Q: The target is a cupin from Bacillota, with this sequence: MVRKTNVVAQQNVRGGEGTVEFHHILKEEELYGHGKLYAKVVLKPHSSIGMHQHVGNTEPYFVLKGTGVFVDNDGSRTEVHSGDVCVIEPGQSHSMENNTDEDFEMMALIYNEAAK

The starting minibinder is: QEREEELRRLRRERRAVRRINRQLNNLFRYFARQLAETGSPRARRMVATLLRLLAFFSQIDDELEDRIREVERQ

Structure prediction before any mutation:
Amino acid sequence: MVRKTNVVAQQNVRGGEGTVEFHHILKEEELYGHGKLYAKVVLKPHSSIGMHQHVGNTEPYFVLKGTGVFVDNDGSRTEVHSGDVCVIEPGQSHSMENNTDEDFEMMALIYNEAAK
Amino acid sequence: QEREEELRRLRRERRAVRRINRQLNNLFRYFARQLAETGSPRARRMVATLLRLLAFFSQIDDELEDRIREVERQ
Repeated sequence: MVRKTNVVAQQNVRGGEGTVEFHHILKEEELYGHGKLYAKVVLKPHSSIGMHQHVGNTEPYFVLKGTGVFVDNDGSRTEVHSGDVCVIEPGQSHSMENNTDEDFEMMALIYNEAAK
Repeated sequence: QEREEELRRLRRERRAVRRINRQLNNLFRYFARQLAETGSPRARRMVATLLRLLAFFSQIDDELEDRIREVERQ
């Protein structure tokens, strides 16, 4: 089957600023209990996903377009661009900021540790 | 009904938690910047404490989201 993504816009994601759009690649049930999210994530201008912890899972980011600031588990900040991969370990926290006047786009996947 | 009342309560609680998270994120951004600019031991301790608080409230937000989705499916 072939379909378009389902787009959901949210405000203040994880206590961040502004608007984040989730272009869902999969519905949660289509991850079959192995994860929570597979989506293209668009941070609108001056928008962010607030600092948050992943427990029992992790969420790599793969940057598609724009300039972001990735905030790692220790609070360190790194400017990121198309092609960059942002990774944390399960149990760690992270955030992403778009401090520019253009859209910032990345892929996000939340997948579980091997847990039962 | 009871389901609708529970959803309203859960959503109200989630809004309160998200408001707390916004304030904690604002403080975190401020002290993280101070730490990067100065290397201050005080800023380092503040960043470490704020990370623990953000971790705690982010888990409460996740739990509330999961419960809301469960109730919505009923």

A: The structures and outcomes that follow are computed predictions, plausible but not verified by measurement.

Q: Suppose the first trial changes the binder's serine 58 and aspartate 66 both to glutamine. Does it become a poorer binder?

A: Yes, a far poorer one, by prediction. Originally, Ser58 rests against the target's His52 and hydrogen-bonds to its Gln53 backbone, while Asp66 forms a salt bridge with target Lys36. The variant has no reliable pose. Crowding at 58 or the lost charge at 66 could be responsible. The starting design remains the template, the best so far.

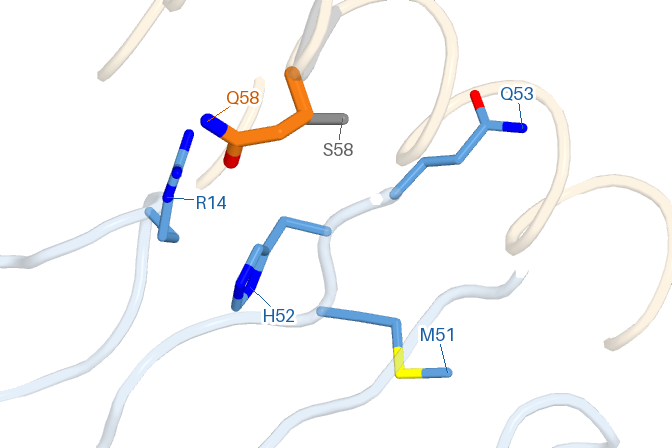
Serine 58 (old side chain, gray) to glutamine (new, orange), overlaid on the earlier pose, with target Arg14, Met51, His52 and Gln53 in blue. Only one of the repeated predictions is pictured each time, with dashes for its possible hydrogen bonds; the text goes by what most predictions agree on, which may be fewer bonds.

Q: Would changing the binder's asparagine 26 to arginine be a gain or a loss?

A: A predicted gain. Asn26 only grazes target Glu17, whereas the longer, positive arginine forms a salt bridge with it. Nearby, binder Asn25 adds packing and a backbone hydrogen bond with target Gly15. Arg26 joins the template.

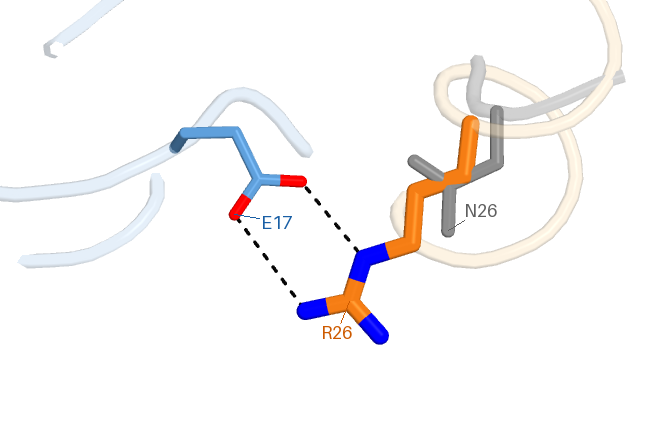
Asparagine 26 to arginine, beside target Glu17.

Q: Does phenylalanine 28 to leucine strengthen the binder's hold?

A: Yes, modelled binding is stronger. Phe28 lies against the target's Met51, Val71 and Gly75; leucine keeps only Met51, and binder Asn25 stops packing against target Gly15. These reduced contacts don't explain the improvement, though the smaller side chain may fit more easily. Leu28 is carried forward.

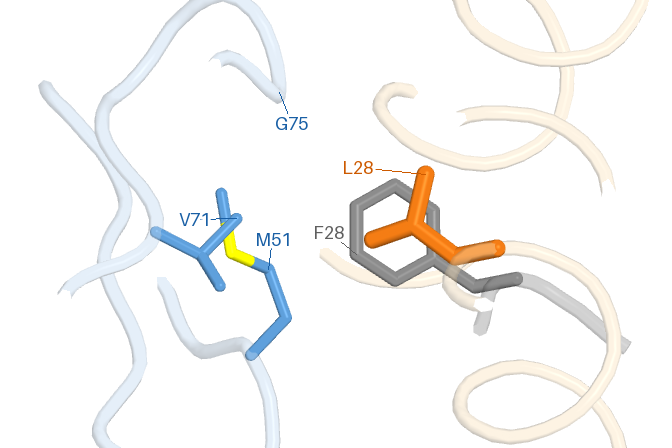
Phenylalanine 28 to leucine, with target Met51, Val71 and Gly75.

Q: Gain, loss or no change from arginine 29 to valine plus arginine 33 to isoleucine, in the binder's first helix?

A: A large predicted loss, with no dependable placement on the target. Both arginines sit near the target's like-charged Arg77, but Arg29 also makes a salt bridge to target Glu97 and a hydrogen bond to target Asn99. Nonpolar replacements can make neither bond, which may outweigh any relief from repulsion. The template stands.

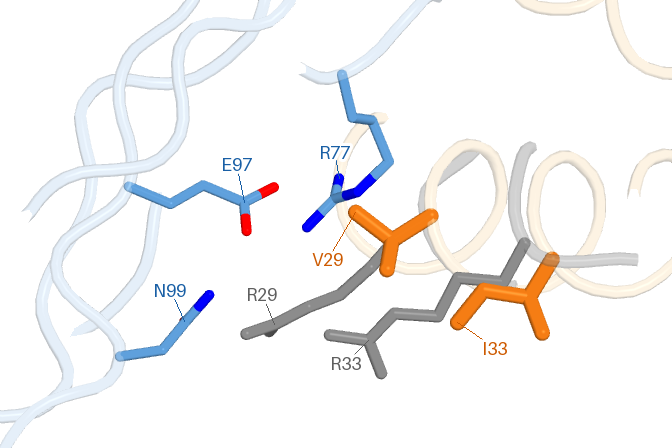
Arginine 29 to valine and arginine 33 to isoleucine, overlaid on the earlier pose, with target Arg77, Glu97 and Asn99.

Q: Should aspartate 62 to serine, in the binder's second helix, go into affinity maturation?

A: No; it is predicted to undermine binding severely. Asp62 pairs with Arg14 in a target loop, and with serine there, no convincing complex emerges. Since this is the only change, that salt bridge looks like an anchor. Asp62 stays.

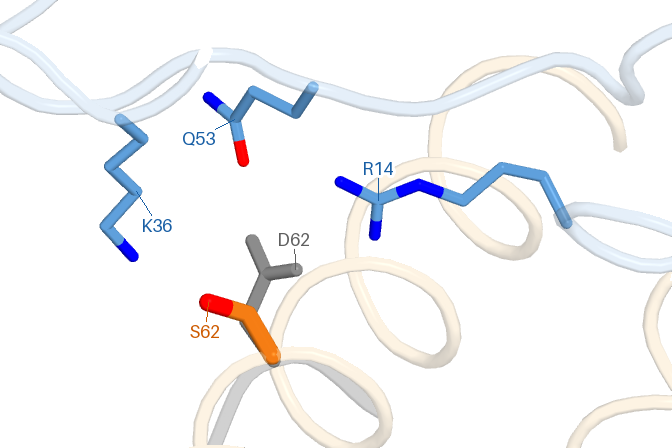
Aspartate 62 to serine, overlaid on the earlier pose, with target Arg14, Lys36 and Gln53.

Q: Does changing the binder's alanine 32 to serine leave binding intact?

A: Yes, and predicted binding improves. Alanine already touches Arg77 on a target strand; serine keeps that contact and adds a hydrogen bond, probably useful beside so polar a group. Elsewhere, binder Arg18 bonds to the target's Asn12 backbone, and binder Arg29 moves its salt bridge from target Glu97 to Glu17, which binder Arg22 releases. Ser32 enters the template.

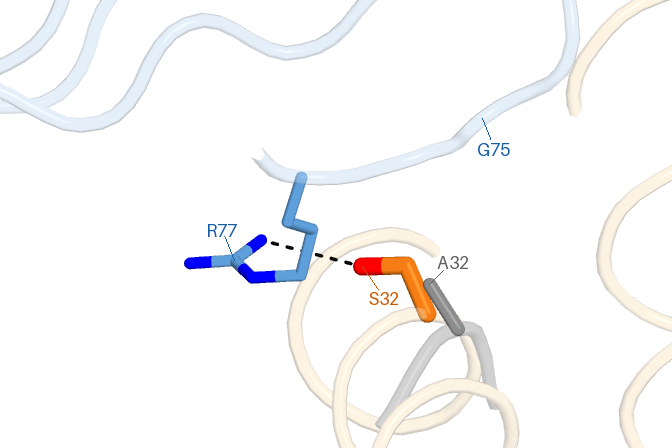
Alanine 32 to serine, with target Gly75 and Arg77.

Q: Suppose the next trial changes the binder's arginine 33 to glutamate. Is it a poorer binder?

A: No, it is expected to be about as good. Glutamate turns a like-charge encounter with target Arg77 into a salt bridge. However, binder Arg29 swings from target Glu17 back toward Glu97, Asn99 and the positive Arg77, perhaps offsetting the benefit. The template keeps Arg33.

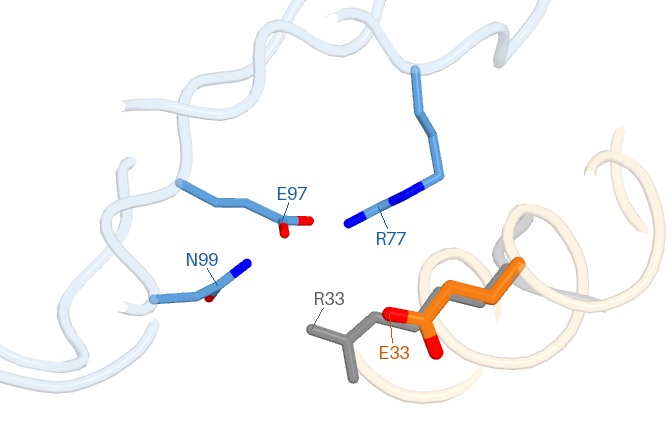
Arginine 33 to glutamate, with target Arg77, Glu97 and Asn99.

Q: Would arginine 18 to asparagine, together with asparagine 21 to methionine, be a gain or a loss for the binder?

A: A computed gain. Asn18 preserves the hydrogen bond to the target's Asn12 backbone. Met21 settles against target Arg14, which Asn21 hardly reaches. Two salt bridges seen in the starting design also return: binder Asp61 to target Arg14, and binder Asp66 to target Lys36. Methionine may steady Arg14, but this trial cannot apportion the credit. Both changes are kept.

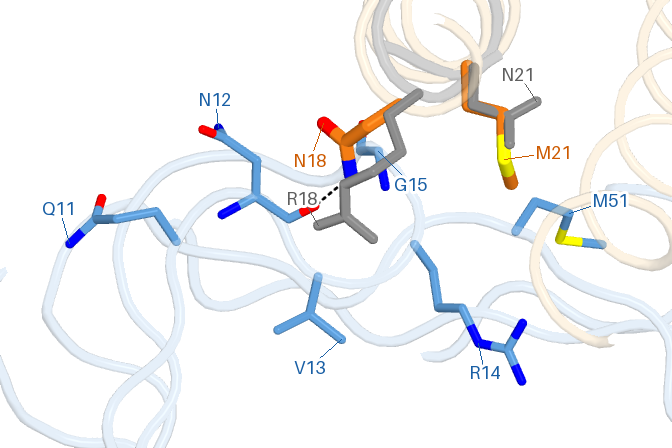
Arginine 18 to asparagine and asparagine 21 to methionine, with target Gln11 through Gly15 and Met51.

Q: Do arginine 26 to histidine and leucine 28 to arginine strengthen the binder's grip?

A: No, predicted binding weakens. His26 offers target Glu17 a hydrogen bond in place of a salt bridge. Arg28 leaves target Met51 and pairs with target Glu97, but lies close to the target's positive Arg77, which loses its hydrogen bond with binder Ser32. Either change could be costly, and neither is adopted.

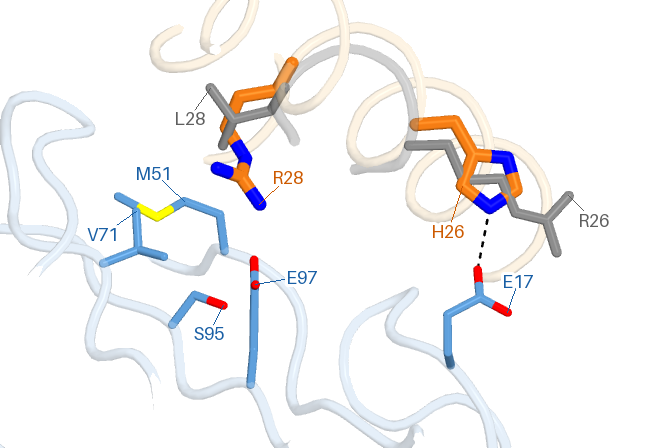
Arginine 26 to histidine and leucine 28 to arginine, with target Glu17, Met51, Val71, Ser95 and Glu97.

Q: Gain, loss or no change from arginine 73 to tyrosine, near the binder's end?

A: Essentially no change in modelled binding. Arg73 merely brushes Glu28 on a target helix, and tyrosine finds no lasting partner, so the position seems peripheral. The template is unchanged.

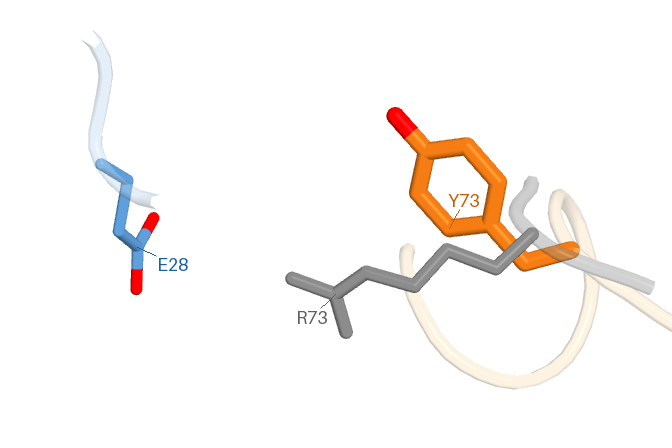
Arginine 73 to tyrosine, with target Glu28.

Q: Should the binder's arginine 33 to glutamine be included in affinity maturation?

A: It is optional; predicted binding seems unaffected. Glutamine still leans on target Arg77, without the like charge. With positive, negative and neutral side chains faring alike, charge here appears to matter little. Arg33 remains.

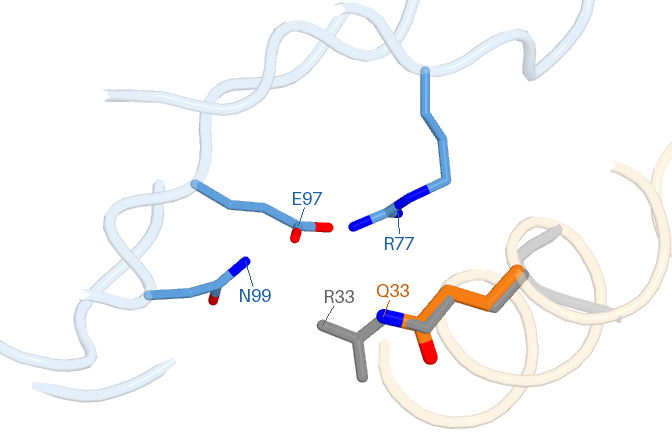
Arginine 33 to glutamine, with target Arg77, Glu97 and Asn99.

Q: Does changing the binder's methionine 21 to isoleucine leave binding intact?

A: No, it impairs computed binding. Methionine lies against target Arg14, while isoleucine only skims it and neighbouring Gly15. The binder also loses the Asp61 and Asp66 salt bridges and the Asn18 hydrogen bond. Being nonpolar is apparently not enough; methionine's reach and flexibility probably count. The template retains Met21.

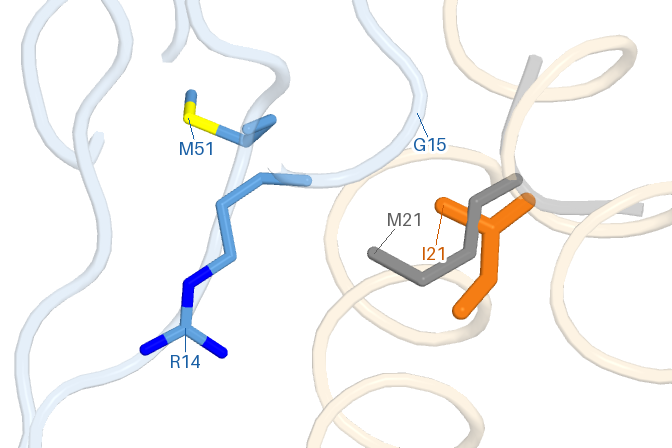
Methionine 21 to isoleucine, with target Arg14, Gly15 and Met51.

Q: Suppose the binder carries asparagine 18 to alanine and leucine 28 to alanine. Does it bind more poorly?

A: Yes, the prediction is poorer. Ala18 loses the hydrogen bond to the target's Asn12 backbone, and Ala28 falls short of target Met51. Binder Ser32 also loses its bond to target Arg77. Trimming seems to remove useful contacts, though the two effects cannot be separated. Both changes are dropped.

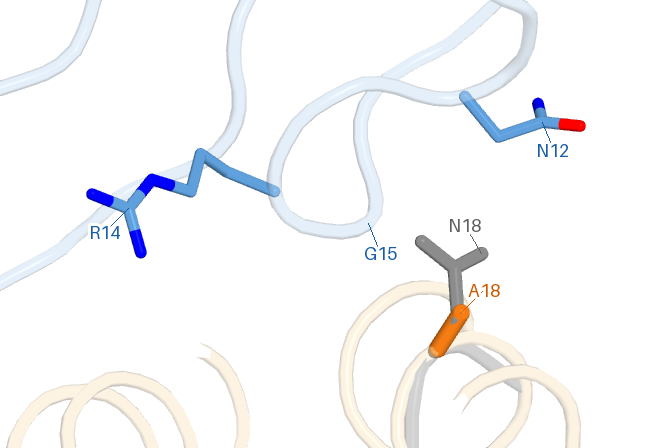
Asparagine 18 to alanine, with target Asn12, Arg14 and Gly15.

Q: Would the binder's asparagine 25 to leucine be a gain or a loss?

A: A large loss, as modelled. Asn25 hydrogen-bonds to the target backbone at Arg14, Gly15 and Met51, and nestles against target Gly50. Leucine is similar in size, but its side chain cannot hydrogen-bond. The binder adopts a different pose, with Leu25 against the target's Thr19 and Lys44, suggesting that the amide helps fix where it docks. Asn25 stays.

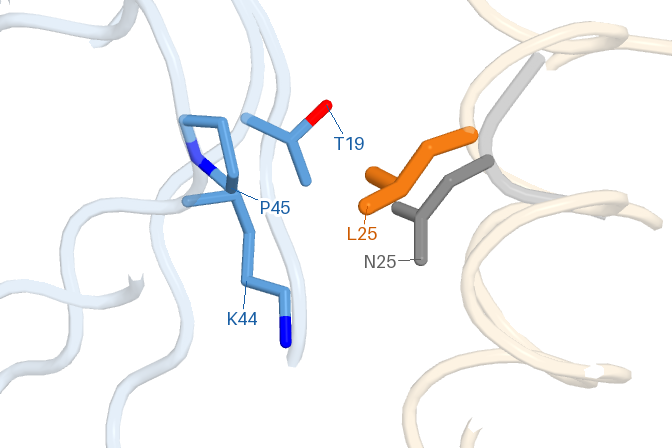
Asparagine 25 to leucine, with the old binder overlaid on the new pose, near target Thr19, Lys44 and Pro45.

Q: Does the binder hold more tightly with arginine 29 to lysine and serine 58 to leucine?

A: No, predicted binding gets much weaker. Lys29 contacts the target's Glu97 and Asn99 but gives up arginine's salt bridge to target Glu17. Leu58 still touches target His52, yet loses serine's hydrogen bond to the target's Gln53 backbone. Binder Gln59 loses its bond to that backbone too, and binder Ala55 and Met21 lose their packing. Bulk at 58 may pry this patch apart, but no trial changes that position alone. The template stands.

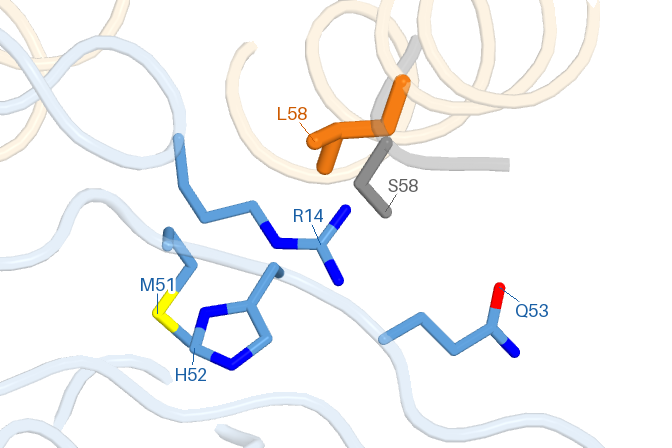
Serine 58 to leucine, with target Arg14, Met51, His52 and Gln53.

Q: Gain, loss or no change from the binder's alanine 55 to arginine and arginine 69 to lysine?

A: No appreciable change is predicted. Arg55 rests on target Gln53 as alanine does, and Lys69 preserves the salt bridge with target Glu28. Binder Gln59 shifts its hydrogen bond from the backbone of target Gln53 to its side chain and leaves target Val55. Both replacements seem to do the old jobs, and neither is carried forward.

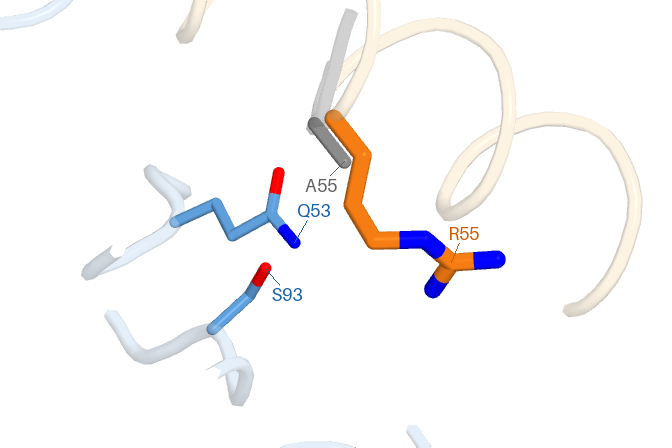
Alanine 55 to arginine, with target Gln53 and Ser93.

Q: Which design is best overall?

A: The current template, which is predicted to bind far better than the start. It carries arginine 18 to asparagine, asparagine 21 to methionine, asparagine 26 to arginine, phenylalanine 28 to leucine and alanine 32 to serine, all in the first helix.

Its sequence is: QEREEELRRLRRERRAVNRIMRQLNRLLRYFSRQLAETGSPRARRMVATLLRLLAFFSQIDDELEDRIREVERQ

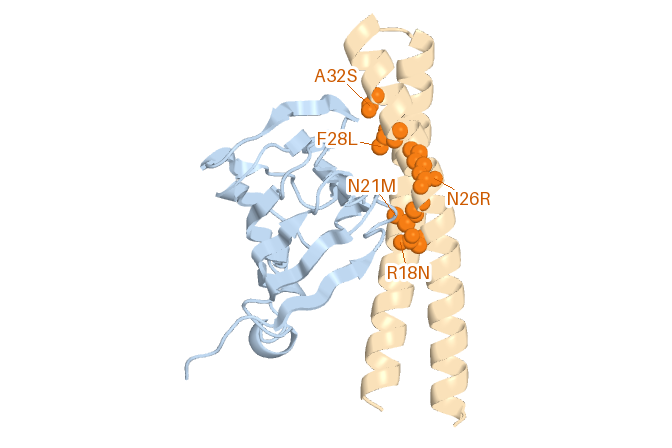
The final complex, with the target pale blue, the binder pale orange and the changed side chains as orange spheres.

Q: So what does this target want from a binder?

A: The predictions favor compact polar side chains that bond to the target's backbone, above all binder Asn25 and probably Ser58. They also favor opposite charges along the target's loop: binder Asp62 for target Arg14, and binder Arg26, probably helped by Arg29, for target Glu17. Around these, the binder does best with a flexible methionine at 21 against target Arg14, a medium-sized nonpolar leucine at 28 against target Met51, and a small hydrogen-bonding serine at 32 beside target Arg77.

Binder positions 33, 55, 69 and 73 tolerate the replacements tried. The predictions argue against removing the amide at 25 or the acid at 62, and against the shorter, branched isoleucine at 21. From paired changes only, they also discourage enlarging Ser58, replacing Arg29, or making position 28 tiny or positively charged.